# An antibody Fv against a YugN-like protein

The target is a YugN-like family protein from Paenibacillus, possibly a single domain of it. Its site combines strands and loops with helices that expose charged and aliphatic side chains.

Target sequence: MIIDDSGLKGLQAELADLDESSEKLGFVRWQWEYYRATYDLKIEDQPNREDYFLRINTRAVEGKLENPSAVLAVEDVYIGRASFPHGLDYESPIPDAILKSAKQKLAALKQLLA

Starting antibody: VH: QVQLLESGAVLARPGTSVKISCKASGFRFLLYWIHWVKQRPGQGLEWIGGNNAGRGITMYDPKFQGRVTITADTSTSTVFMELSSLRSEDTAVYYCARLGSRRDQYWGQGTLVTVSS VL: DIQMTQSPSSLSASVGDRVTITCKASQDLYGFLSWYQQKPEKAPKSLIYYADDLEDGVPSRFSGSGSGTDYTLTISSLQPEDFATYYCLQTYSFPWTFGGGTKVEIK

In silico complex, binder last:
């Protein structure tokens, strides 16, 4: 599921600032190349024994991701159900409470970067 | 090194306008909000508004929104604040600042605006 | 708009005293509160961001705490250079609002 109303799409920040702000909210950065990273947040649905991941996709618009002064642009924001061993299921419905929690974290990140 | 350099002190008459500037250097101007803060003599700090030039967004405190205009020139990394219909209570020091909930906040040196007949 | 009530408005203290300054918000700030120090005829200086994070170069005797609507700045052992006016700022929502300030004076 894409979260279109996050207000984050197109936001640009230095890698160091985005790392610090996202880490305060529990995000973990994943990177497999020099120009792209995701910031992932695990959201647990303990009553239903399901885990969801909120994923913020980014790309470098200036420099490489080994440099703290690189500039990242936020692309799409996704939320998906964890589907072991198959990764993320972006097609299954997201419970309202989980989506609300995700949107609160996105709003907080936006405010940290203001 | 980060610097916010404000324009010089202004002496103005009531009913006129003033435009003051804040030139940013030492950081990527388009990535940050620049805010304006008023301090009357012997008084506290008061937020006026802020501008994010990279996103083209400006926000104002409603108390000022009819008389204050904040603009930016991205080619010179400069933010401006224009205050119109000046009154004696507009006599204050006006700071530009990089503020927020993140580390590495910075303040300009302040611009004294004096409004007198 | 978020109302910020800062207390006390002034206090007198001696070198070595523990000083506490409080800001109360009219609604939950979720940690979006910063603290500033201002000496006469000087620009403010940033001390603490995001409720309890110390800016680089700020002495460890300064600390921030609190959550929800109640936030505190503490100076654990007041030094001569700490006599100043202190302000909080909520950064949770626009318009941003400062507390009224606390003047810390020598006793």
């Amino acid at each position: 599921m894409i979260i279109d109303d996050s207000g984050l799409k197109g936001l640009q920040a230095e890698l160091a600032d985005l790392d610090e702000s996202s880490e305060k909210l529990g995000f973990v950065r994943w990177q497999w190349e020099y120009y792209r990273a995701t910031y992932d947040l695990k959201i647990e649905d303990q009553p239903n024994r399901e885990d969801y991941f909120l994923r913020i996709n980014t790309r470098a618009v200036e420099g490489k991701l080994e440099n703290p002064s690189a500039v990242l642009a936020v692309e799409d924001v996704y939320i998906g159900r964890a589907s072991f061993p198959h990764g993320l299921d972006y097609e299954s419905p997201i419970p309202d409470a989980i989506l609300k929690s995700a949107k609160q974290k996105l709003a907080a990140l936006k405010q940290l970067l203001a | 090194q980060v610097q916010l350099l404000e324009s010089g002190a202004v002496l103005a008459r009531p009913g006129t306008s003033v435009k003051i500037s804040c030139k940013a250097s030492g950081f990527r101007f388009l990535l940050y909000w620049i805010h304006w803060v008023k301090q009357r003599p012997g008084q506290g700090l008061e937020w006026i508004g802020g501008n994010n030039a990279g996103r083209g967004i400006t926000m104002y405190d409603p108390k000022f929104q009819g008389r204050v205009t904040i603009t930016a020139d991205t080619s010179t990394s400069t933010v401006f604040m224009e205050l119109s219909s000046l009154r004696s209570e507009d006599t204050a020091v006006y700071y530009c600042a990089r503020l927020g909930s993140r580390r590495d906040q910075y303040w300009g040196q302040g611009t004294l605006v004096t409004v007198s007949s | 708009d978020i109302q910020m009530t800062q207390s006390p408005s002034s206090l007198s203290a001696s070198v070595g005293d523990r000083v506490t300054i409080t800001c109360k918000a009219s609604q939950d700030l979720y940690g979006f509160l910063s603290w500033y120090q201002q000496k006469p005829e000087k620009a403010p200086k940033s001390l603490i961001y995001y409720a309890d994070d110390l800016e680089d170069g700020v002495p460890s005797r300064f600390s921030g705490s609190g959550s929800g609507t109640d936030y505190t700045l503490t100076i654990s052992s007041l030094q001569p250079e700490d006599f100043a006016t202190y302000y909080c700022l909520q950064t949770y929502s626009f318009p941003w609002t400062f507390g009224g300030g606390t003047k810390v004076e020598i006793k």

All structures and binding outcomes here come from a prediction model, and none has been measured experimentally. H: and L: mark heavy- and light-chain residues, numbered sequentially along each chain; target residues have no prefix. Each mutant is built from and compared with the reference, the best design so far.

## CDR-H1 and the light-chain edge

The first mutant is H:L31R + L:F32V. H:L31 rests against Q12, A13, E14 and V71, while L:F32 covers A108, Q111 and L112. Predicted binding is greatly reduced. The model cannot place the antibody reliably, perhaps because two hydrophobic contacts are disturbed at once.

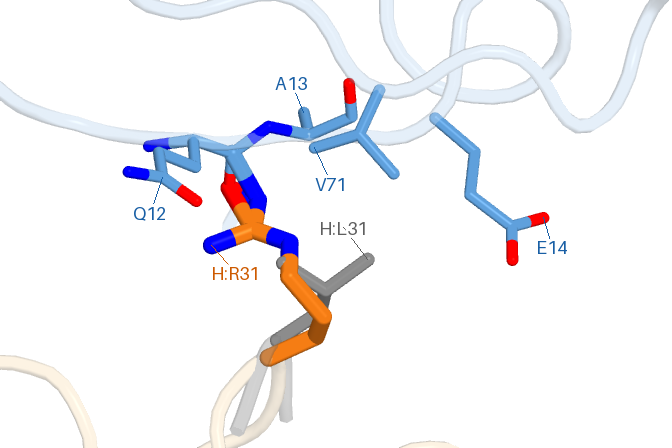
H:L31R beside Q12, A13, E14 and V71, with the old side chain gray, the new one orange and target residues blue. In every panel, a dashed line is a polar contact in that particular model; the text goes by what most predictions agree on, which may be fewer bonds.

H:R28Y + L:D53E alters two charged residues. H:R28 forms salt bridges with E14 and E62, hydrogen-bonds to the S69 backbone and touches V71; L:D53 pairs with K24. This mutant ranks far worse, and its binding geometry is uncertain. Tyrosine cannot balance the acidic pair, a plausible cause, though the mutations are not separated.

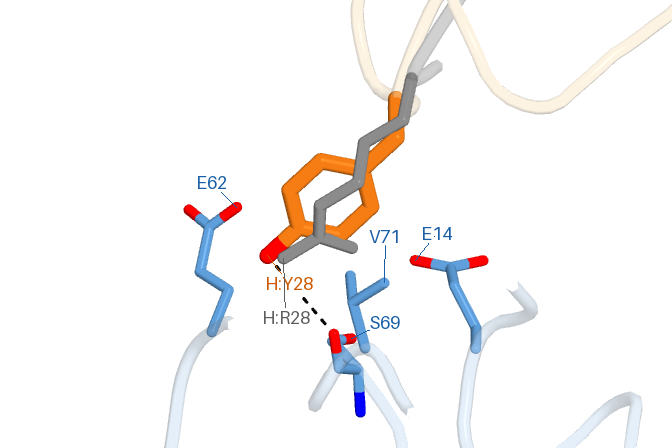
H:R28Y with E14, E62, S69 and V71.

In H:L99I + L:Y49E, the leucine only grazes A114, and the framework tyrosine hydrogen-bonds to E20. Predicted binding is essentially unchanged, and the reference stays. Isoleucine also grazes A114, glutamate finds no lasting partner, and H:Y32 gains a hydrogen bond to E14. The tyrosine's bond appears dispensable, or its loss is offset.

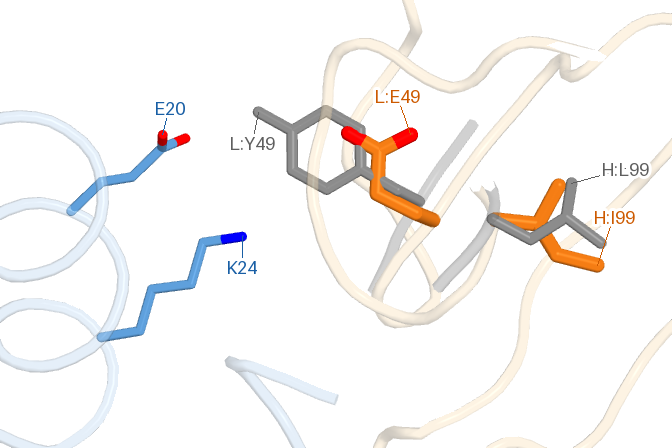
L:Y49E and H:L99I, with E20 and K24.

## The CDR3 loops and the heavy-chain arginines

H:S101A + L:Y92A replaces a serine lying against L112 and a tyrosine whose backbone hydrogen-bonds to Q111. Predicted binding is improved, and this mutant becomes the reference. H:A101 keeps the L112 contact, while L:A92 only brushes Q111. A nonpolar methyl may suit leucine better than a hydroxyl does, but either mutation could be responsible.

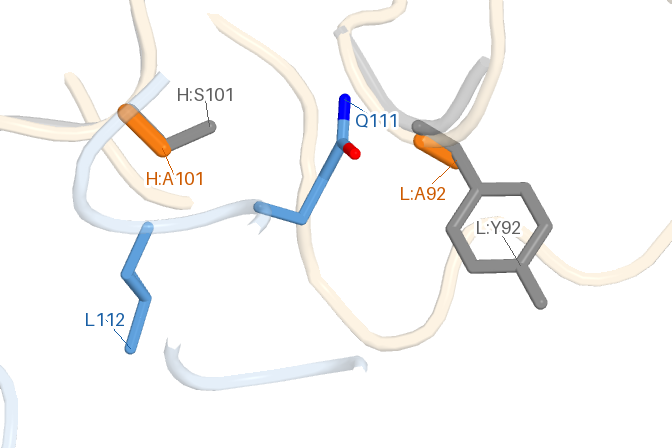
H:S101A and L:Y92A, with Q111 and L112.

H:R28K + H:R55K exchanges the arginine at E14 and E62, and another that hydrogen-bonds to the G7 and K9 backbones and lies along L11. Predicted affinity decreases. H:K28 retains E14, S69 and V71 but loses E62; H:K55 loses its backbone bonds and scarcely reaches L11. H:R103 gains packing against E20. Charge alone seems insufficient: arginine's broad guanidinium group can engage several acceptors more readily than lysine's amine.

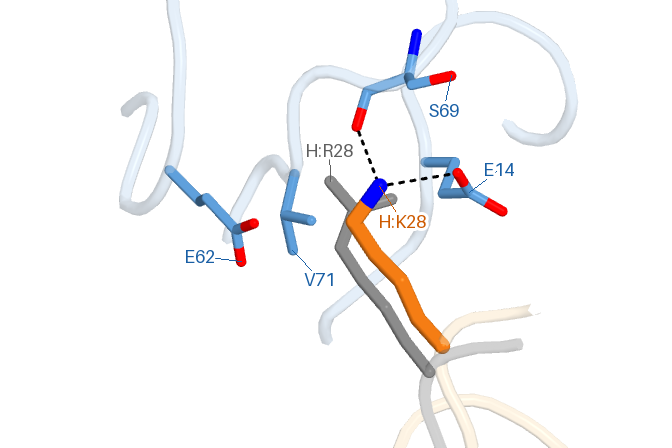
H:R28K with E14, E62, S69 and V71.

L:T91S removes a methyl group from a residue whose backbone hydrogen-bonds to Q111. The predicted effect is strongly negative. That bond survives, yet H:A101 and H:R102 both lose contact with L112. The methyl may therefore support neighbouring CDR-H3, helping it sit against the target.

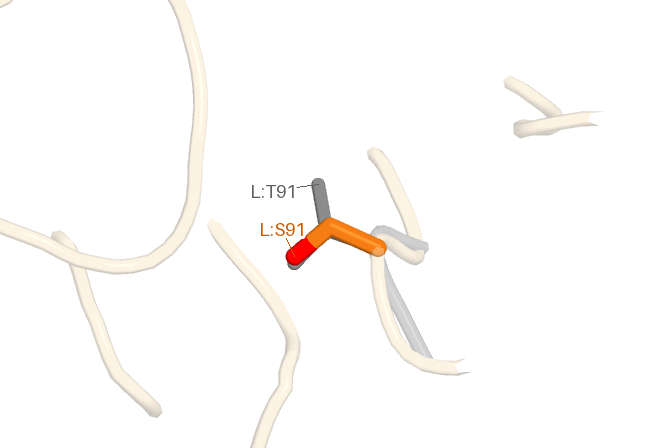
Close-up of L:T91S, with no target residue near enough to be drawn.

Next comes H:W33V + H:R102Y. The tryptophan lies against A114. The arginine forms a salt bridge with D17 and meets L112 and L113 through packing and backbone hydrogen bonds. The pair is predicted to be very harmful, and no dependable complex emerges. Losing the tryptophan's surface, the arginine's polar network or both could explain this.

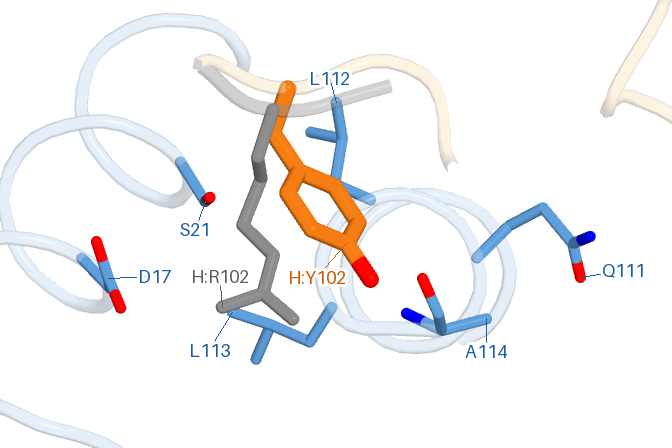
H:R102Y laid onto the earlier design's pose, with D17, S21, Q111, L112, L113 and A114.

## The rim of the site

H:R55L + L:D53E changes the arginine at G7, K9 and L11 and the aspartate paired with K24. The mutant ranks worse. L:E53 preserves the salt bridge, and H:L55 still meets L11, but its side chain cannot donate hydrogen bonds. As with lysine here, the missing bonds to the target backbone are a likely cost.

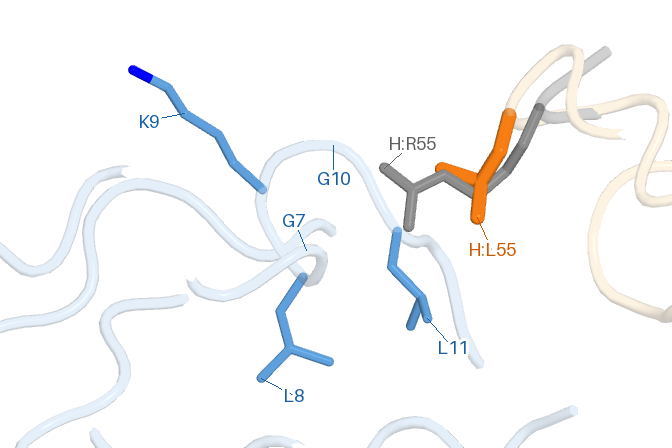
H:R55L with G7, L8, K9, G10 and L11.

H:L31P + L:D53R replaces the leucine now touching Q12 and V71, along with the partner of K24. Predicted affinity decreases sharply, leaving the antibody's position unresolved. Proline may distort CDR-H1, and arginine would face a like charge at K24; their shares are unknown.

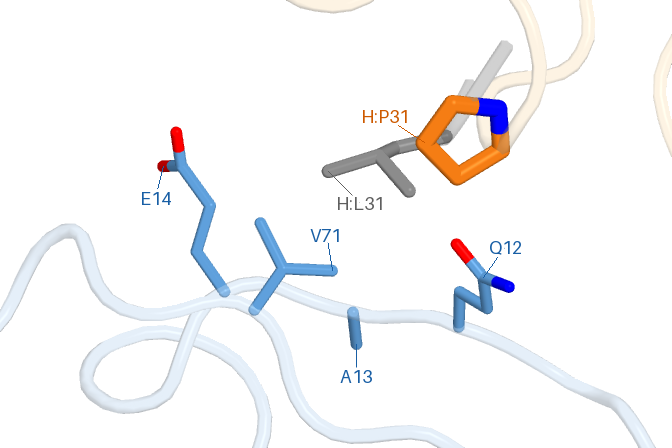
H:L31P laid onto the earlier design's pose, with Q12, A13, E14 and V71.

In H:Y32L + L:S93A, the tyrosine hydrogen-bonds to D17, and the serine makes glancing contact with Q111. Predicted binding is reduced. Neither replacement holds a target contact, and H:R28 shifts its packing from V71 to E14. Losing the hydroxyl that serves D17 is the more obvious explanation, although it is not tested alone.

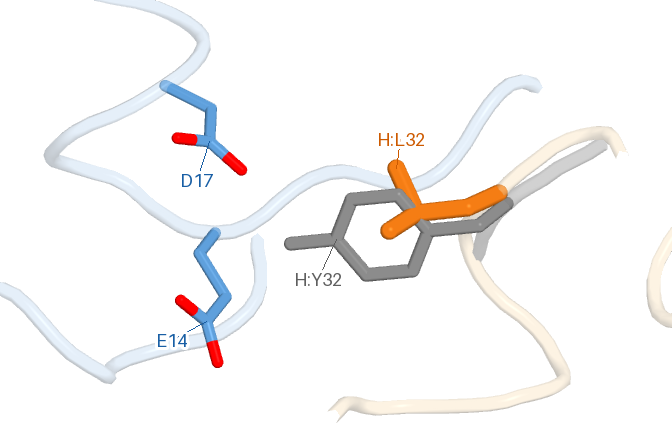
H:Y32L with E14 and D17.

H:I57E + L:Y30D puts acids at two positions with no persistent target contact. Predicted affinity increases, and both mutations are carried forward. The new residues also stay clear of the target. Elsewhere, H:R103 gains packing against E20 and H:R55 loses its bond to K9. These contacts do not explain the gain; longer-range electrostatics or loop shape might.

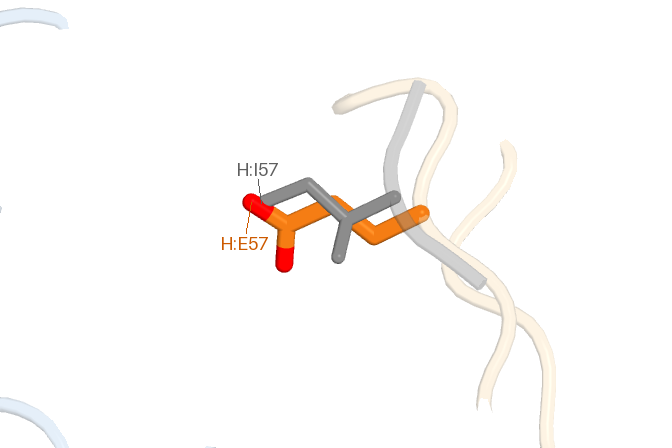
Close-up of H:I57E, with no target residue within drawing range.

## The helix around Q111 and the strand around Q12

L:F32W enlarges the ring covering A108, Q111 and L112. It is predicted to be very harmful. Tryptophan touches the same residues, but H:R102 loses its bond to the L112 backbone, and H:R55 comes close to the like-charged K110. The extra bulk probably disturbs how the whole antibody sits.

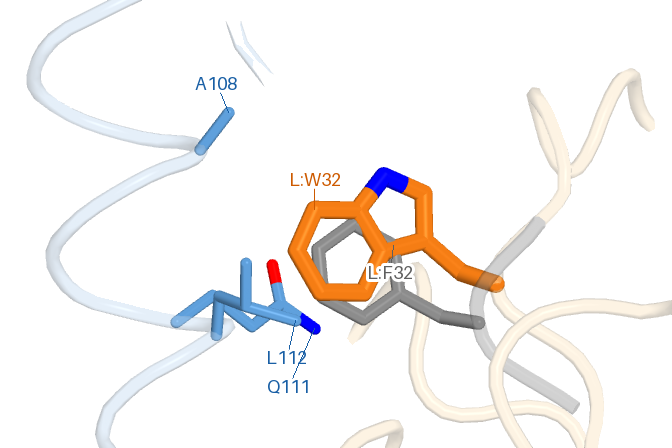
L:F32W with A108, Q111 and L112.

L:F32L puts an aliphatic side chain on the same patch. The predicted effect is positive, making this the new reference. Leucine keeps Q111 and L112 but gives up A108, and the hydrogen bond to Q111 passes from the L:T91 backbone to L:W96. A smaller hydrophobic group may let the helix settle more comfortably against the light chain.

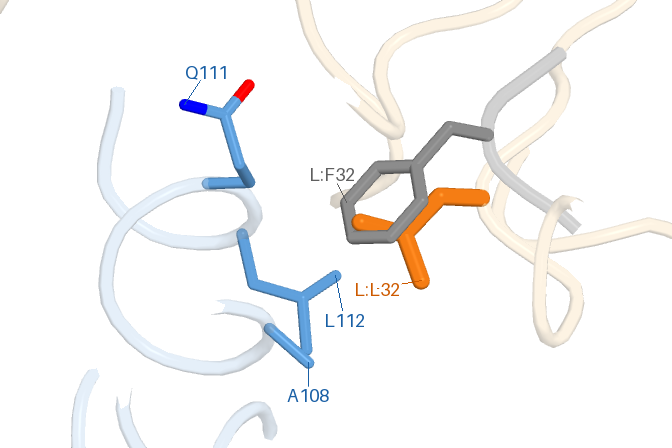
L:F32L with A108, Q111 and L112.

H:L31D + L:T91S changes the leucine against Q12, E14 and V71, and the threonine that now just skims Q111. The mutant ranks much worse. H:D31 sits near the like-charged E14, while L:S91 still skims Q111. H:R28 packs against E14 but loses its S69 bond, and H:R102 loses its D17 salt bridge. Repulsion is plausible, but L:T91S alone was already predicted to be very harmful, so the aspartate's share is unclear.

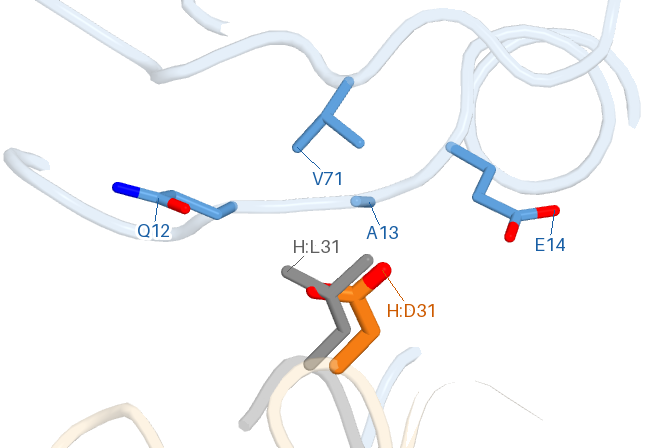
H:L31D with Q12, A13, E14 and V71.

L:L32Y + L:D53E replaces the leucine on Q111 and L112 and lengthens the acid at K24. Predicted binding is reduced. Tyrosine reaches A108 and hydrogen-bonds to its backbone, glutamate keeps the salt bridge, and the Q111 bond returns from L:W96 to L:T91. As with tryptophan, however, H:R102 loses its L112 bond and H:R55 approaches K110. The repetition suggests that large rings here cost contacts elsewhere, though L:D53E may contribute.

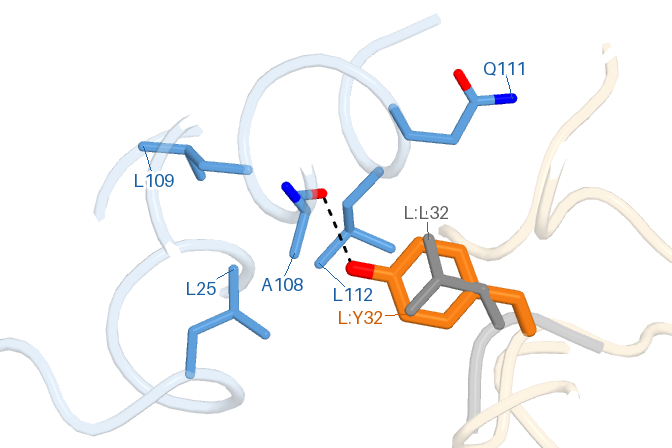
L:L32Y with L25, A108, L109, Q111 and L112.

H:N52Y + L:D53N changes an asparagine with no regular target partner and the aspartate bridging to K24. The pair is predicted to be harmless but brings no clear gain, so it is not kept. H:Y52 lies against L11 and hydrogen-bonds to the Q12 backbone, while L:N53 holds K24 through a hydrogen bond. H:R55 meets G10 but nears K110, and L:L32 loses Q111. Gains and losses may cancel.

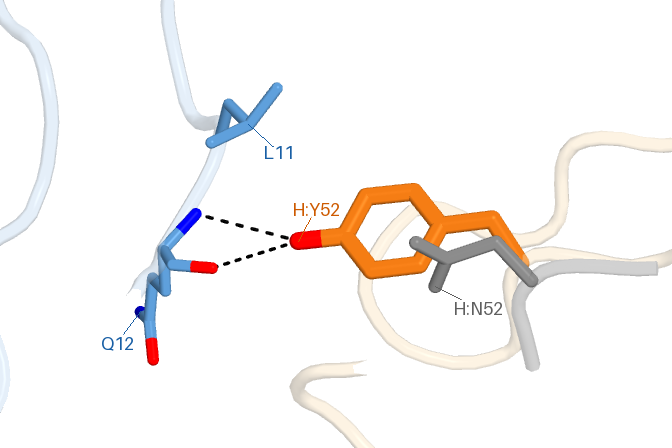
H:N52Y with L11 and Q12.

## The whole interface

The best design carries H:I57E + H:S101A + L:Y30D + L:F32L + L:Y92A. It ranks far better than the start, and its interface is predicted with confidence.

Final antibody: VH: QVQLLESGAVLARPGTSVKISCKASGFRFLLYWIHWVKQRPGQGLEWIGGNNAGRGETMYDPKFQGRVTITADTSTSTVFMELSSLRSEDTAVYYCARLGARRDQYWGQGTLVTVSS VL: DIQMTQSPSSLSASVGDRVTITCKASQDLDGLLSWYQQKPEKAPKSLIYYADDLEDGVPSRFSGSGSGTDYTLTISSLQPEDFATYYCLQTASFPWTFGGGTKVEIK

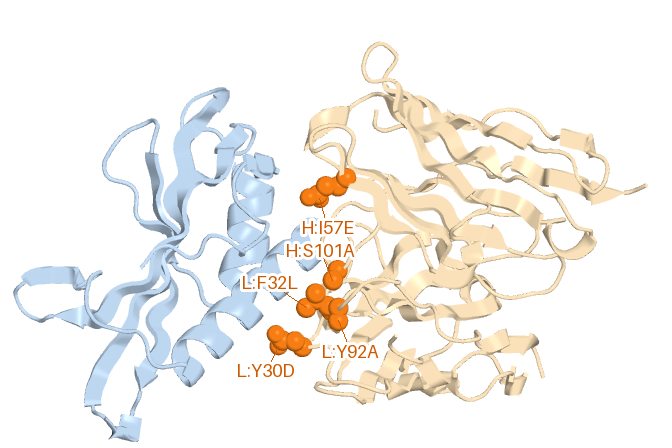
The final complex, with the target pale blue, the antibody pale orange and side chains that differ from the start as orange spheres.

The predictions favor arginines facing the target's acids and exposed backbone: H:R28 at E14, E62 and S69, H:R55 at G7 and K9, and H:R102 at D17 and L112. They also favor keeping H:Y32 as a donor to D17, H:L31 against V71 and H:W33 against A114. Support for these choices comes from paired mutations. H:R103 pairs with E20 but is never varied.

The clearest predicted preferences are for leucine at L:32, against Q111 and L112, and threonine at L:91, which seems to work indirectly. Alanines at H:101 and L:92 are favored as a pair, as are acids at H:57 and L:30. K24 appears to accept an acidic or neutral polar partner, and L:49 tolerates change.

On these predictions, a design should avoid tryptophan and probably tyrosine at L:32, serine at L:91, charge or proline at H:31, and a positive charge facing K24. A substitution that keeps or adds local contacts can still lower predicted affinity, so its effect on the rest of the interface matters too.